# Fitting a nanobody to a DUF3263 protein

How can a binder cover greasy helical surface while accommodating the charged side chains around it? That is the problem posed by this site on a DUF3263 domain-containing protein from Actinomycetes. The binder is a nanobody, and all structures and changes in binding here come from computation, not experiment.

Target sequence: MTTDGHQPLSERDRAIIRAAAGTHRDASEELAALTYASGMSLAKTWQRLAELMADQEAWEAEPVAMDLLQRRRRATGARGRRRSTSGA

Starting nanobody: QVKLQQSGGGLVQPGGSLRLSCAASESILFPLSAGWYRQAPGNQRELVATIEDDDDTNYADSVKGRFTISRDNAKNTVYLQMNNLEPGDTAVYYCNLQELRSWYDLDEYWGQGTQVTVSS

Predicted complex (target, then binder):
Amino acid sequence: MTTDGHQPLSERDRAIIRAAAGTHRDASEELAALTYASGMSLAKTWQRLAELMADQEAWEAEPVAMDLLQRRRRATGARGRRRSTSGA
Amino acid sequence: QVKLQQSGGGLVQPGGSLRLSCAASESILFPLSAGWYRQAPGNQRELVATIEDDDDTNYADSVKGRFTISRDNAKNTVYLQMNNLEPGDTAVYYCNLQELRSWYDLDEYWGQGTQVTVSS
């Protein structure tokens, strides 16, 4: 049996993808749905979602959801990122 | 806009201790992580410590066992306790805060920096 170091896409991974692709009333509902789907902290969930968006198997398994996630991220990137520093 | 106000720092002898504070000007609704970075003259800014929303922490190898990151959510403040300071810890220290507005929309904030100098 050959192990190539690549982990298969789990049911949890699919649940995270679908929660991210879902329609939510506000940020609170969205982020809660994500952490519920993952069973992890917000930081760990966010990191996992980023990994999944770079994972070819995830794209093959959930192509519609992944296309939606990519479009949402691109729309935010087109608006630019906001950065601030305190009072100096 | 969230502003980060740093305090603490200063001059200390080797083996001494300092505590840095970094207070946010308003509540952070969905904090993701906070951290401390440092930059000595002529060097790149380097990660010192991070703390995630589940209190999971990470430290640079050079500070493990000597530095402790912590936070007080009621005060919107993050701390770096620095013990057994060495001359190599001399740098400007910056705090960093990350907040999610959604899974695809991250805001990042930096403090103004505070000087820590360790010399005999």

Numbering runs sequentially along each chain, not by an antibody scheme. Residues are the binder's unless marked as the target's. Each design modifies the incumbent, the best design so far.

## Design 1

Problem: Is a gain, a loss or no change predicted from S102Y with E108D?

Solution: A large loss. In CDR3, S102 grazes target E30 and L31, and E108 grazes target R83 and S84. The variant cannot be placed reliably. Tyrosine may crowd the helix, but its effect cannot be separated from shortening the acid.

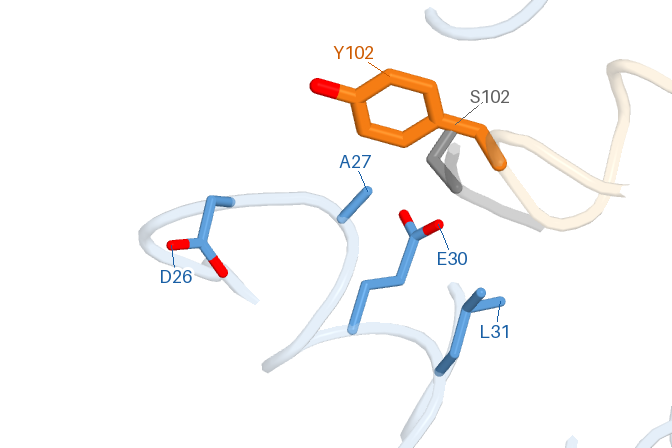
S102Y near target A27, E30 and L31, with the old side chain gray, the new one orange and target residues blue. These views use one predicted model apiece and draw its polar contacts as dashes; only those that persist from model to model count as bonds in the text.

## Design 2

Problem: Choose a predicted label for E52S with D56Q: beneficial, detrimental or neutral.

Solution: Detrimental. Both CDR2 acids form salt bridges with target K44, and E52 also rests against target A43. Their neutral replacements only brush these residues. Giving up both charges beside the lysine plausibly explains the loss.

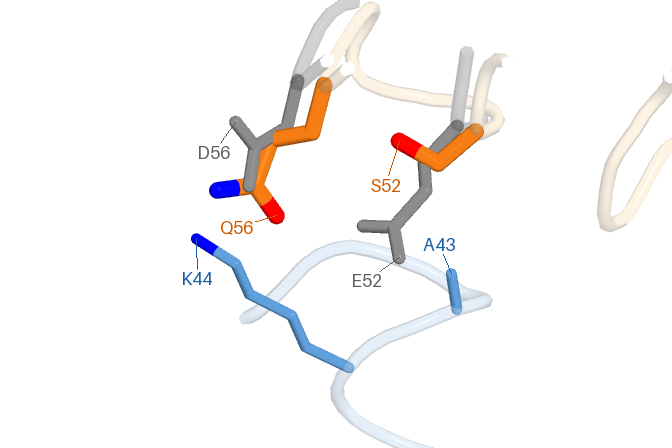
E52S and D56Q beside target A43 and K44.

## Design 3

Problem: You are considering ordering the L32I, E52L variant. Should it bind better or worse than the incumbent?

Solution: Better, by prediction, and both substitutions carry forward. In CDR1, I32 keeps leucine's contacts with target L42, A43 and W46. L52 gives up the salt bridge to target K44 but still covers target A43, a natural partner for a nonpolar side chain. D53 gains a hydrogen bond to target S41, and D56 settles against the lysine. Either substitution could be responsible.

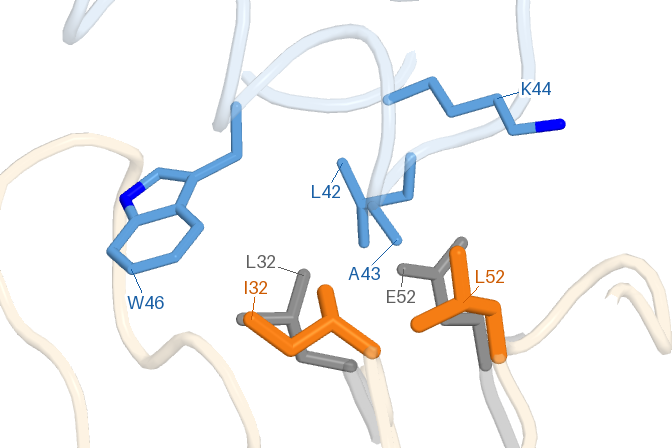
L32I and E52L with target L42, A43, K44 and W46.

## Design 4

Problem: Would S33A with D107E hurt the binder's predicted grip?

Solution: No, it should hold about steady, so the incumbent stays. Position 33 in CDR1 makes no lasting target contact either way. In CDR3, E107 loses the aspartate's salt bridge to target R79, suggesting that this pairing is dispensable.

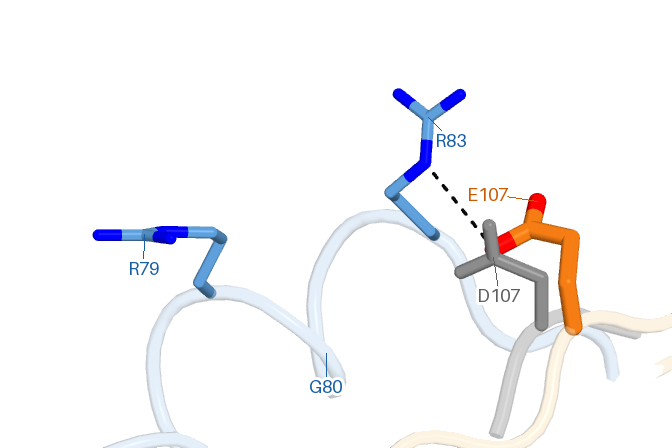
D107E near target R79, G80 and R83.

## Design 5

Problem: Is predicted binding diminished by Q98R with Y104S?

Solution: No, it is about the same, and neither is kept. In CDR3, Y104 lies against target R72, R73 and T76. Serine still touches target R73 and hydrogen-bonds to target T76, while R98, unlike glutamine, grazes target W46. W103 loses its hydrogen bond to the backbone of target A20. The ring at 104 appears replaceable.

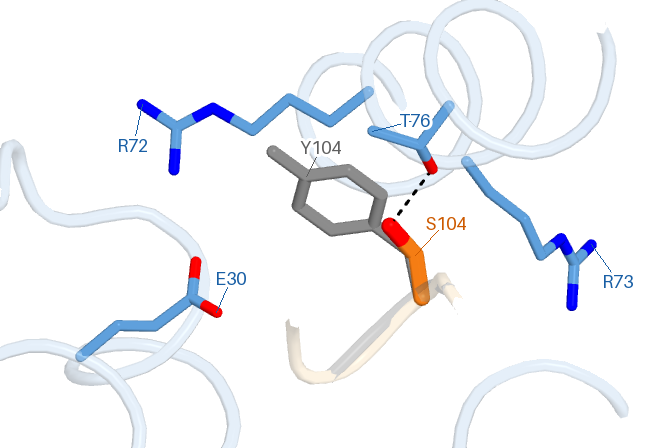
Y104S among target E30, R72, R73 and T76.

## Design 6

Problem: Where does L52G with D54Y stand against the incumbent in predicted binding?

Solution: Far behind, with no trustworthy pose. Glycine removes the side chain covering target A43. Tyrosine replaces a CDR2 aspartate that hydrogen-bonds to target S41 and pairs with target K44. Either change could unseat the loop.

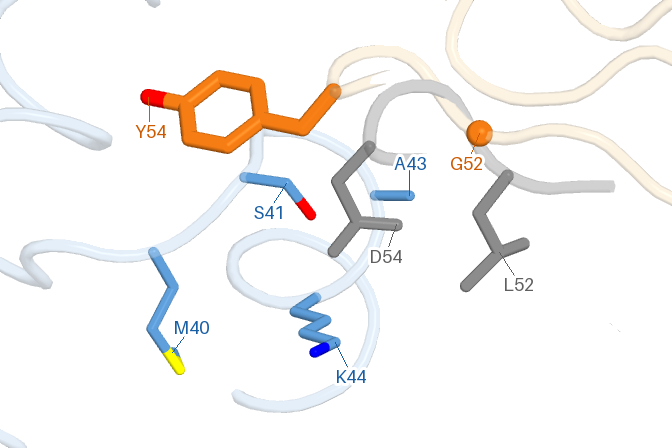
L52G and D54Y near target S41, A43 and K44.

## Design 7

Problem: Do F30H and W103H bring a predicted gain, loss or no change?

Solution: A loss. In CDR1, H30 hydrogen-bonds to target S28 but loses phenylalanine's contact with target A27. In CDR3, H103 hydrogen-bonds to target E30 and still meets target L34 and L49, yet no longer reaches target A20, M53 or L69. The new polar bonds apparently cannot repay the lost hydrophobic coverage.

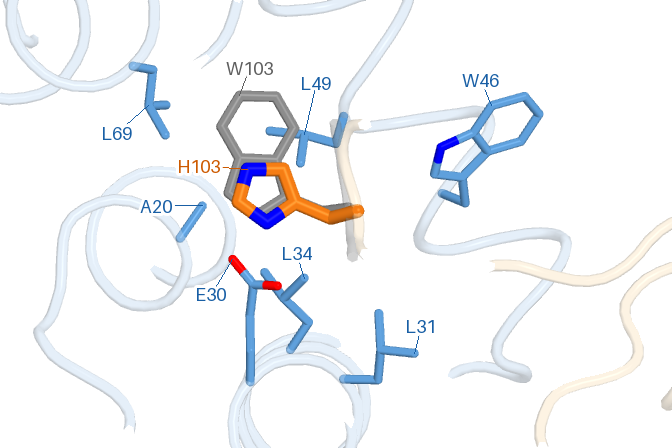
W103H among target A20, E30, L34, W46, L49 and L69.

## Design 8

Problem: Is I32W with E108Q predicted to be beneficial, detrimental or neutral?

Solution: Strongly detrimental. I32 nestles against target L42, A43 and W46, whereas tryptophan finds no stable contact, and Q108 loses a salt bridge to target R83. The binder shifts, breaking the hydrogen bond from D54 to target S41 and pulling L100 off target L31. The indole is probably too bulky, though the lost charge may contribute.

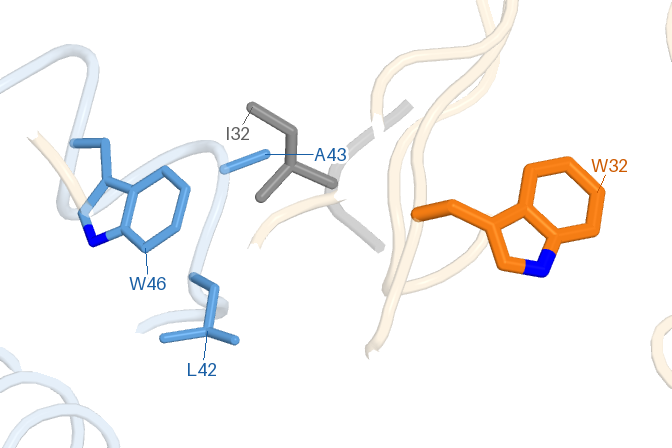
I32W beside target L42, A43 and W46.

## Design 9

Problem: Before ordering D54S with Y109R, should you expect better or worse binding?

Solution: Much worse, by prediction. S54 only skims target S41 and K44, losing aspartate's hydrogen bond and salt bridge, and D56 no longer nestles against the lysine. In CDR3, R109 loses tyrosine's faint touch on target S84. The CDR2 losses seem the likelier cause.

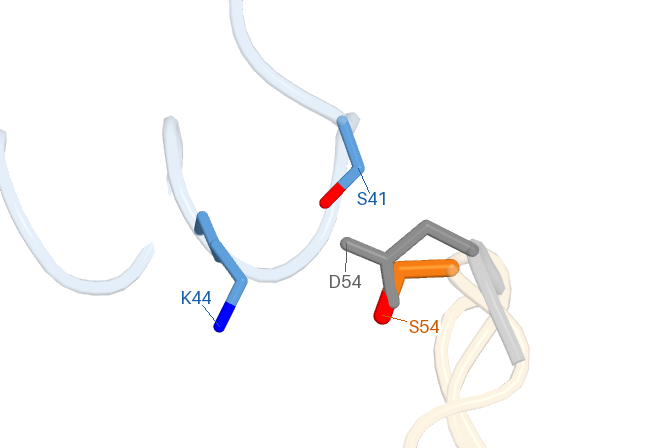
D54S beside target S41 and K44.

## Design 10

Problem: Would E99R with D107E weaken the modelled grip?

Solution: No, it is predicted to improve, and both carry forward. E107 trades the salt bridge with target R79 for contact with target R82. Position 99 in CDR3 has no persistent target contact before or after. Since D107E brought no gain alongside S33A, R99 may help indirectly, but the contacts do not explain the improvement.

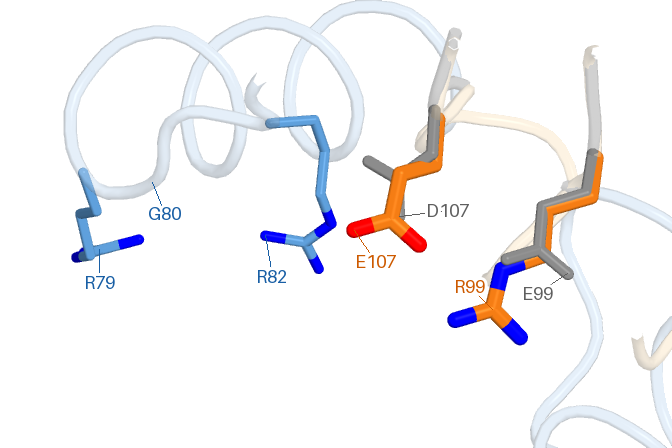
D107E and E99R, with target R79, G80 and R82.

## Design 11

Problem: Is computed binding diminished by D54T with E108I?

Solution: Yes, greatly, and no dependable pose emerges. Threonine cannot reproduce the salt bridge from D54 to target K44, while isoleucine replaces an acid lightly touching target R83 and S84. Both positions have now changed repeatedly in heavy losses, so blame remains shared.

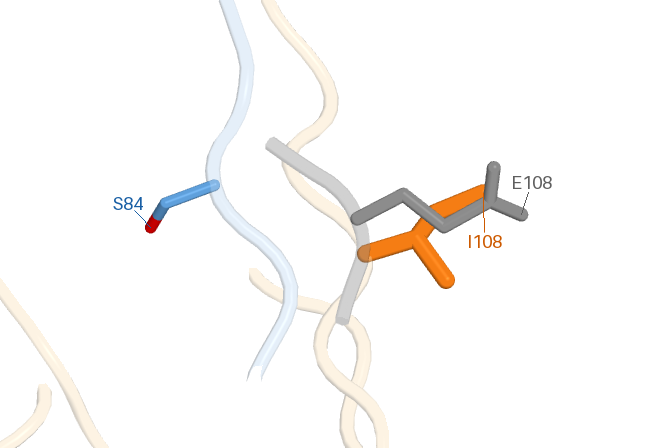
E108I near target S84.

## Design 12

Problem: Where does L52I with Y104H fall relative to the incumbent?

Solution: Far behind in predicted binding. H104 keeps contact with target R72 and R73 and adds a hydrogen bond to target T76. I52, however, only grazes target A43 and Q47. D53 gains a salt bridge to target K44 but loses its hydrogen bonds to the backbone of target L42 and A43, and D54 loses its bond to target S41. Isoleucine's branching near the backbone may distort CDR2.

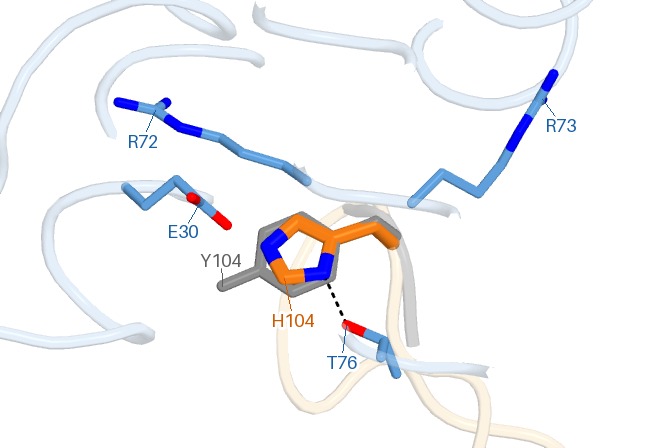
Y104H among target E30, R72, R73 and T76.

## Design 13

Problem: Gain, loss or no change in predicted binding from L52F with R101G?

Solution: A large loss, leaving the pose uncertain. Phenylalanine may be too big where leucine meets target A43. Glycine removes a possible repulsion between R101 and target R82, but also their contact, and may loosen CDR3.

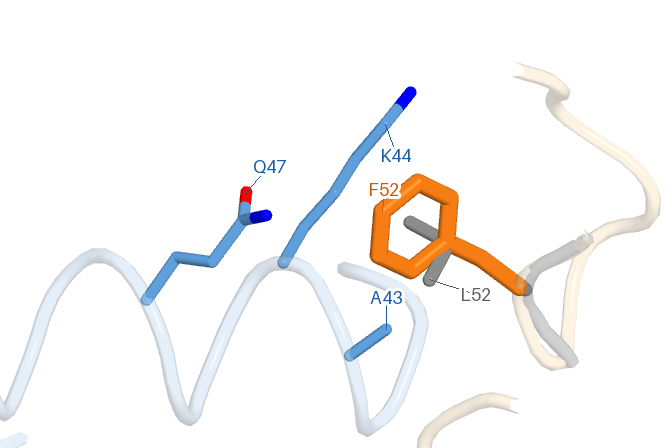
L52F near target A43, K44 and Q47.

## Design 14

Problem: Which label fits the prediction for S102T with Y109L: beneficial, detrimental or neutral?

Solution: Neutral, so neither is kept. T102 brushes target E30 and L31 as serine does, and also reaches target A27. L109 loses tyrosine's contact with target T85. There seems to be room for a methyl group at 102, and little need for the ring at 109.

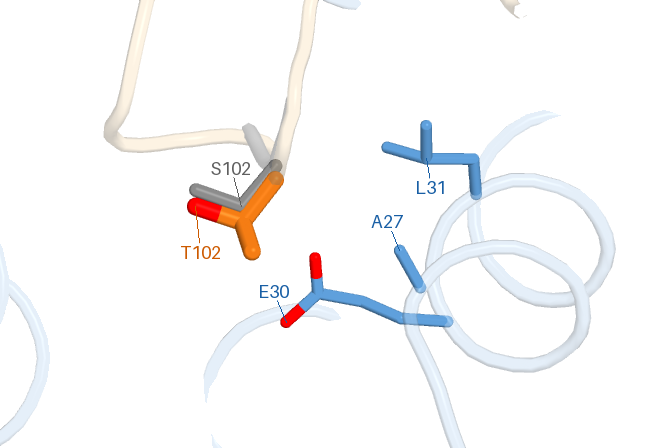
S102T beside target A27, E30 and L31.

## Design 15

Problem: If you order Y104L with L106V, is binding expected to be better or worse?

Solution: Worse, the prediction says. L104 still meets target R72 and R73, and V106, also in CDR3, still meets target W46, so the contacts offer no clear explanation. Leucine may suit the arginines poorly, or the shorter valine may cover the tryptophan less well.

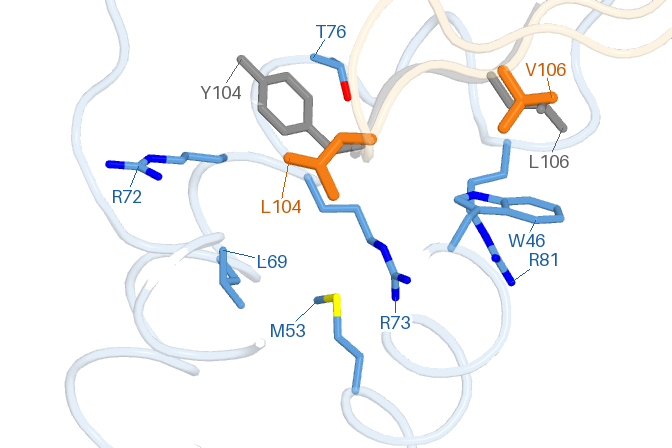
Y104L and L106V near target W46, R72, R73 and T76.

## Design 16

Problem: Would Y104D with Y109N hurt the predicted hold on the target?

Solution: No, the modelled hold improves, and both carry forward. Where tyrosine leans on target R72 and R73, D104 forms a salt bridge with target R72 and a hydrogen bond to target T76, despite the like charge of nearby target E30. N109 loses contact with target T85. Serine and histidine at 104 also bonded to the threonine in designs that did not improve, so charge pairing is a plausible, though unisolated, cause.

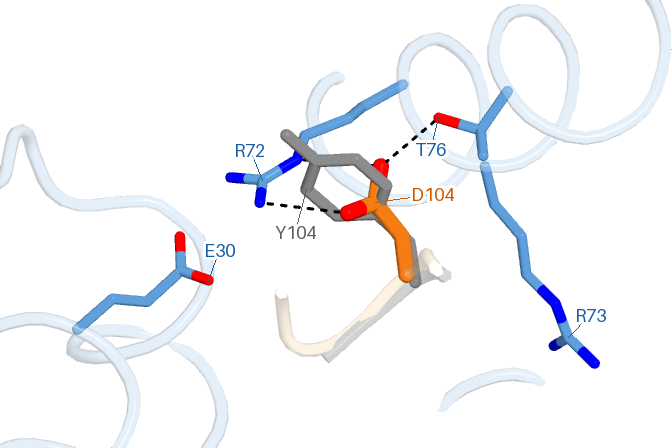
Y104D among target E30, R72, R73 and T76.

## Design 17

Problem: Does P31L with D56N diminish predicted binding?

Solution: Yes, sharply. In CDR1, position 31 just grazes target L42 either way. N56 loses the salt bridge to target K44, while F30 leaves target A27, L52 leaves target A43, and D54 loses its hydrogen bond to target S41. Removing the charge or proline's rigidity could each unsettle these loops.

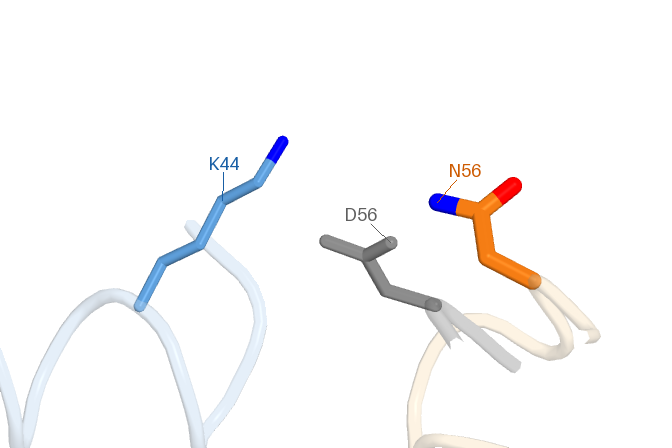
D56N beside target K44.

## What this target wants

The best is design 16, which carries L32I, E52L, E99R, Y104D, D107E and Y109N. Its modelled interface is confident, and it is predicted to bind far better than the starting nanobody.

Final sequence: QVKLQQSGGGLVQPGGSLRLSCAASESILFPISAGWYRQAPGNQRELVATILDDDDTNYADSVKGRFTISRDNAKNTVYLQMNNLEPGDTAVYYCNLQRLRSWDDLEENWGQGTQVTVSS

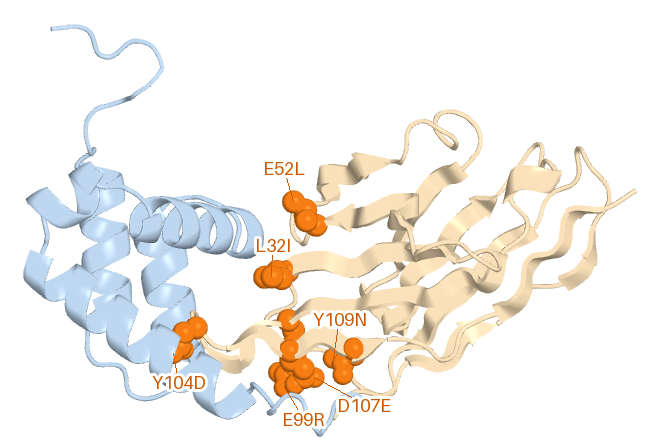
The final complex, with the target pale blue, the binder pale orange and side chains that differ from the start as orange spheres.

Substitutions came in pairs, so preferences at single positions are inferences. The predictions favor a hydrophobic center: a large W103 reaching target A20, L34, L49, M53 and L69; F30 against target A27 and L31; and aliphatic I32, L100 and L106 around target W46. Leucine is the favored cover for target A43 at position 52.

Around that center, the predictions favor well-placed acids: D53 bonding to target S41 and the neighboring backbone, D54 and D56 pairing with target K44, and D104 meeting target R72 and T76. Position 109 appears to need no target contact.

They argue against bulk at 32 and 102, shrinking W103, neutralizing D54 or D56, and replacing L52 with glycine, isoleucine or phenylalanine. E108 is also best left alone, since every design that changed it fared far worse in prediction.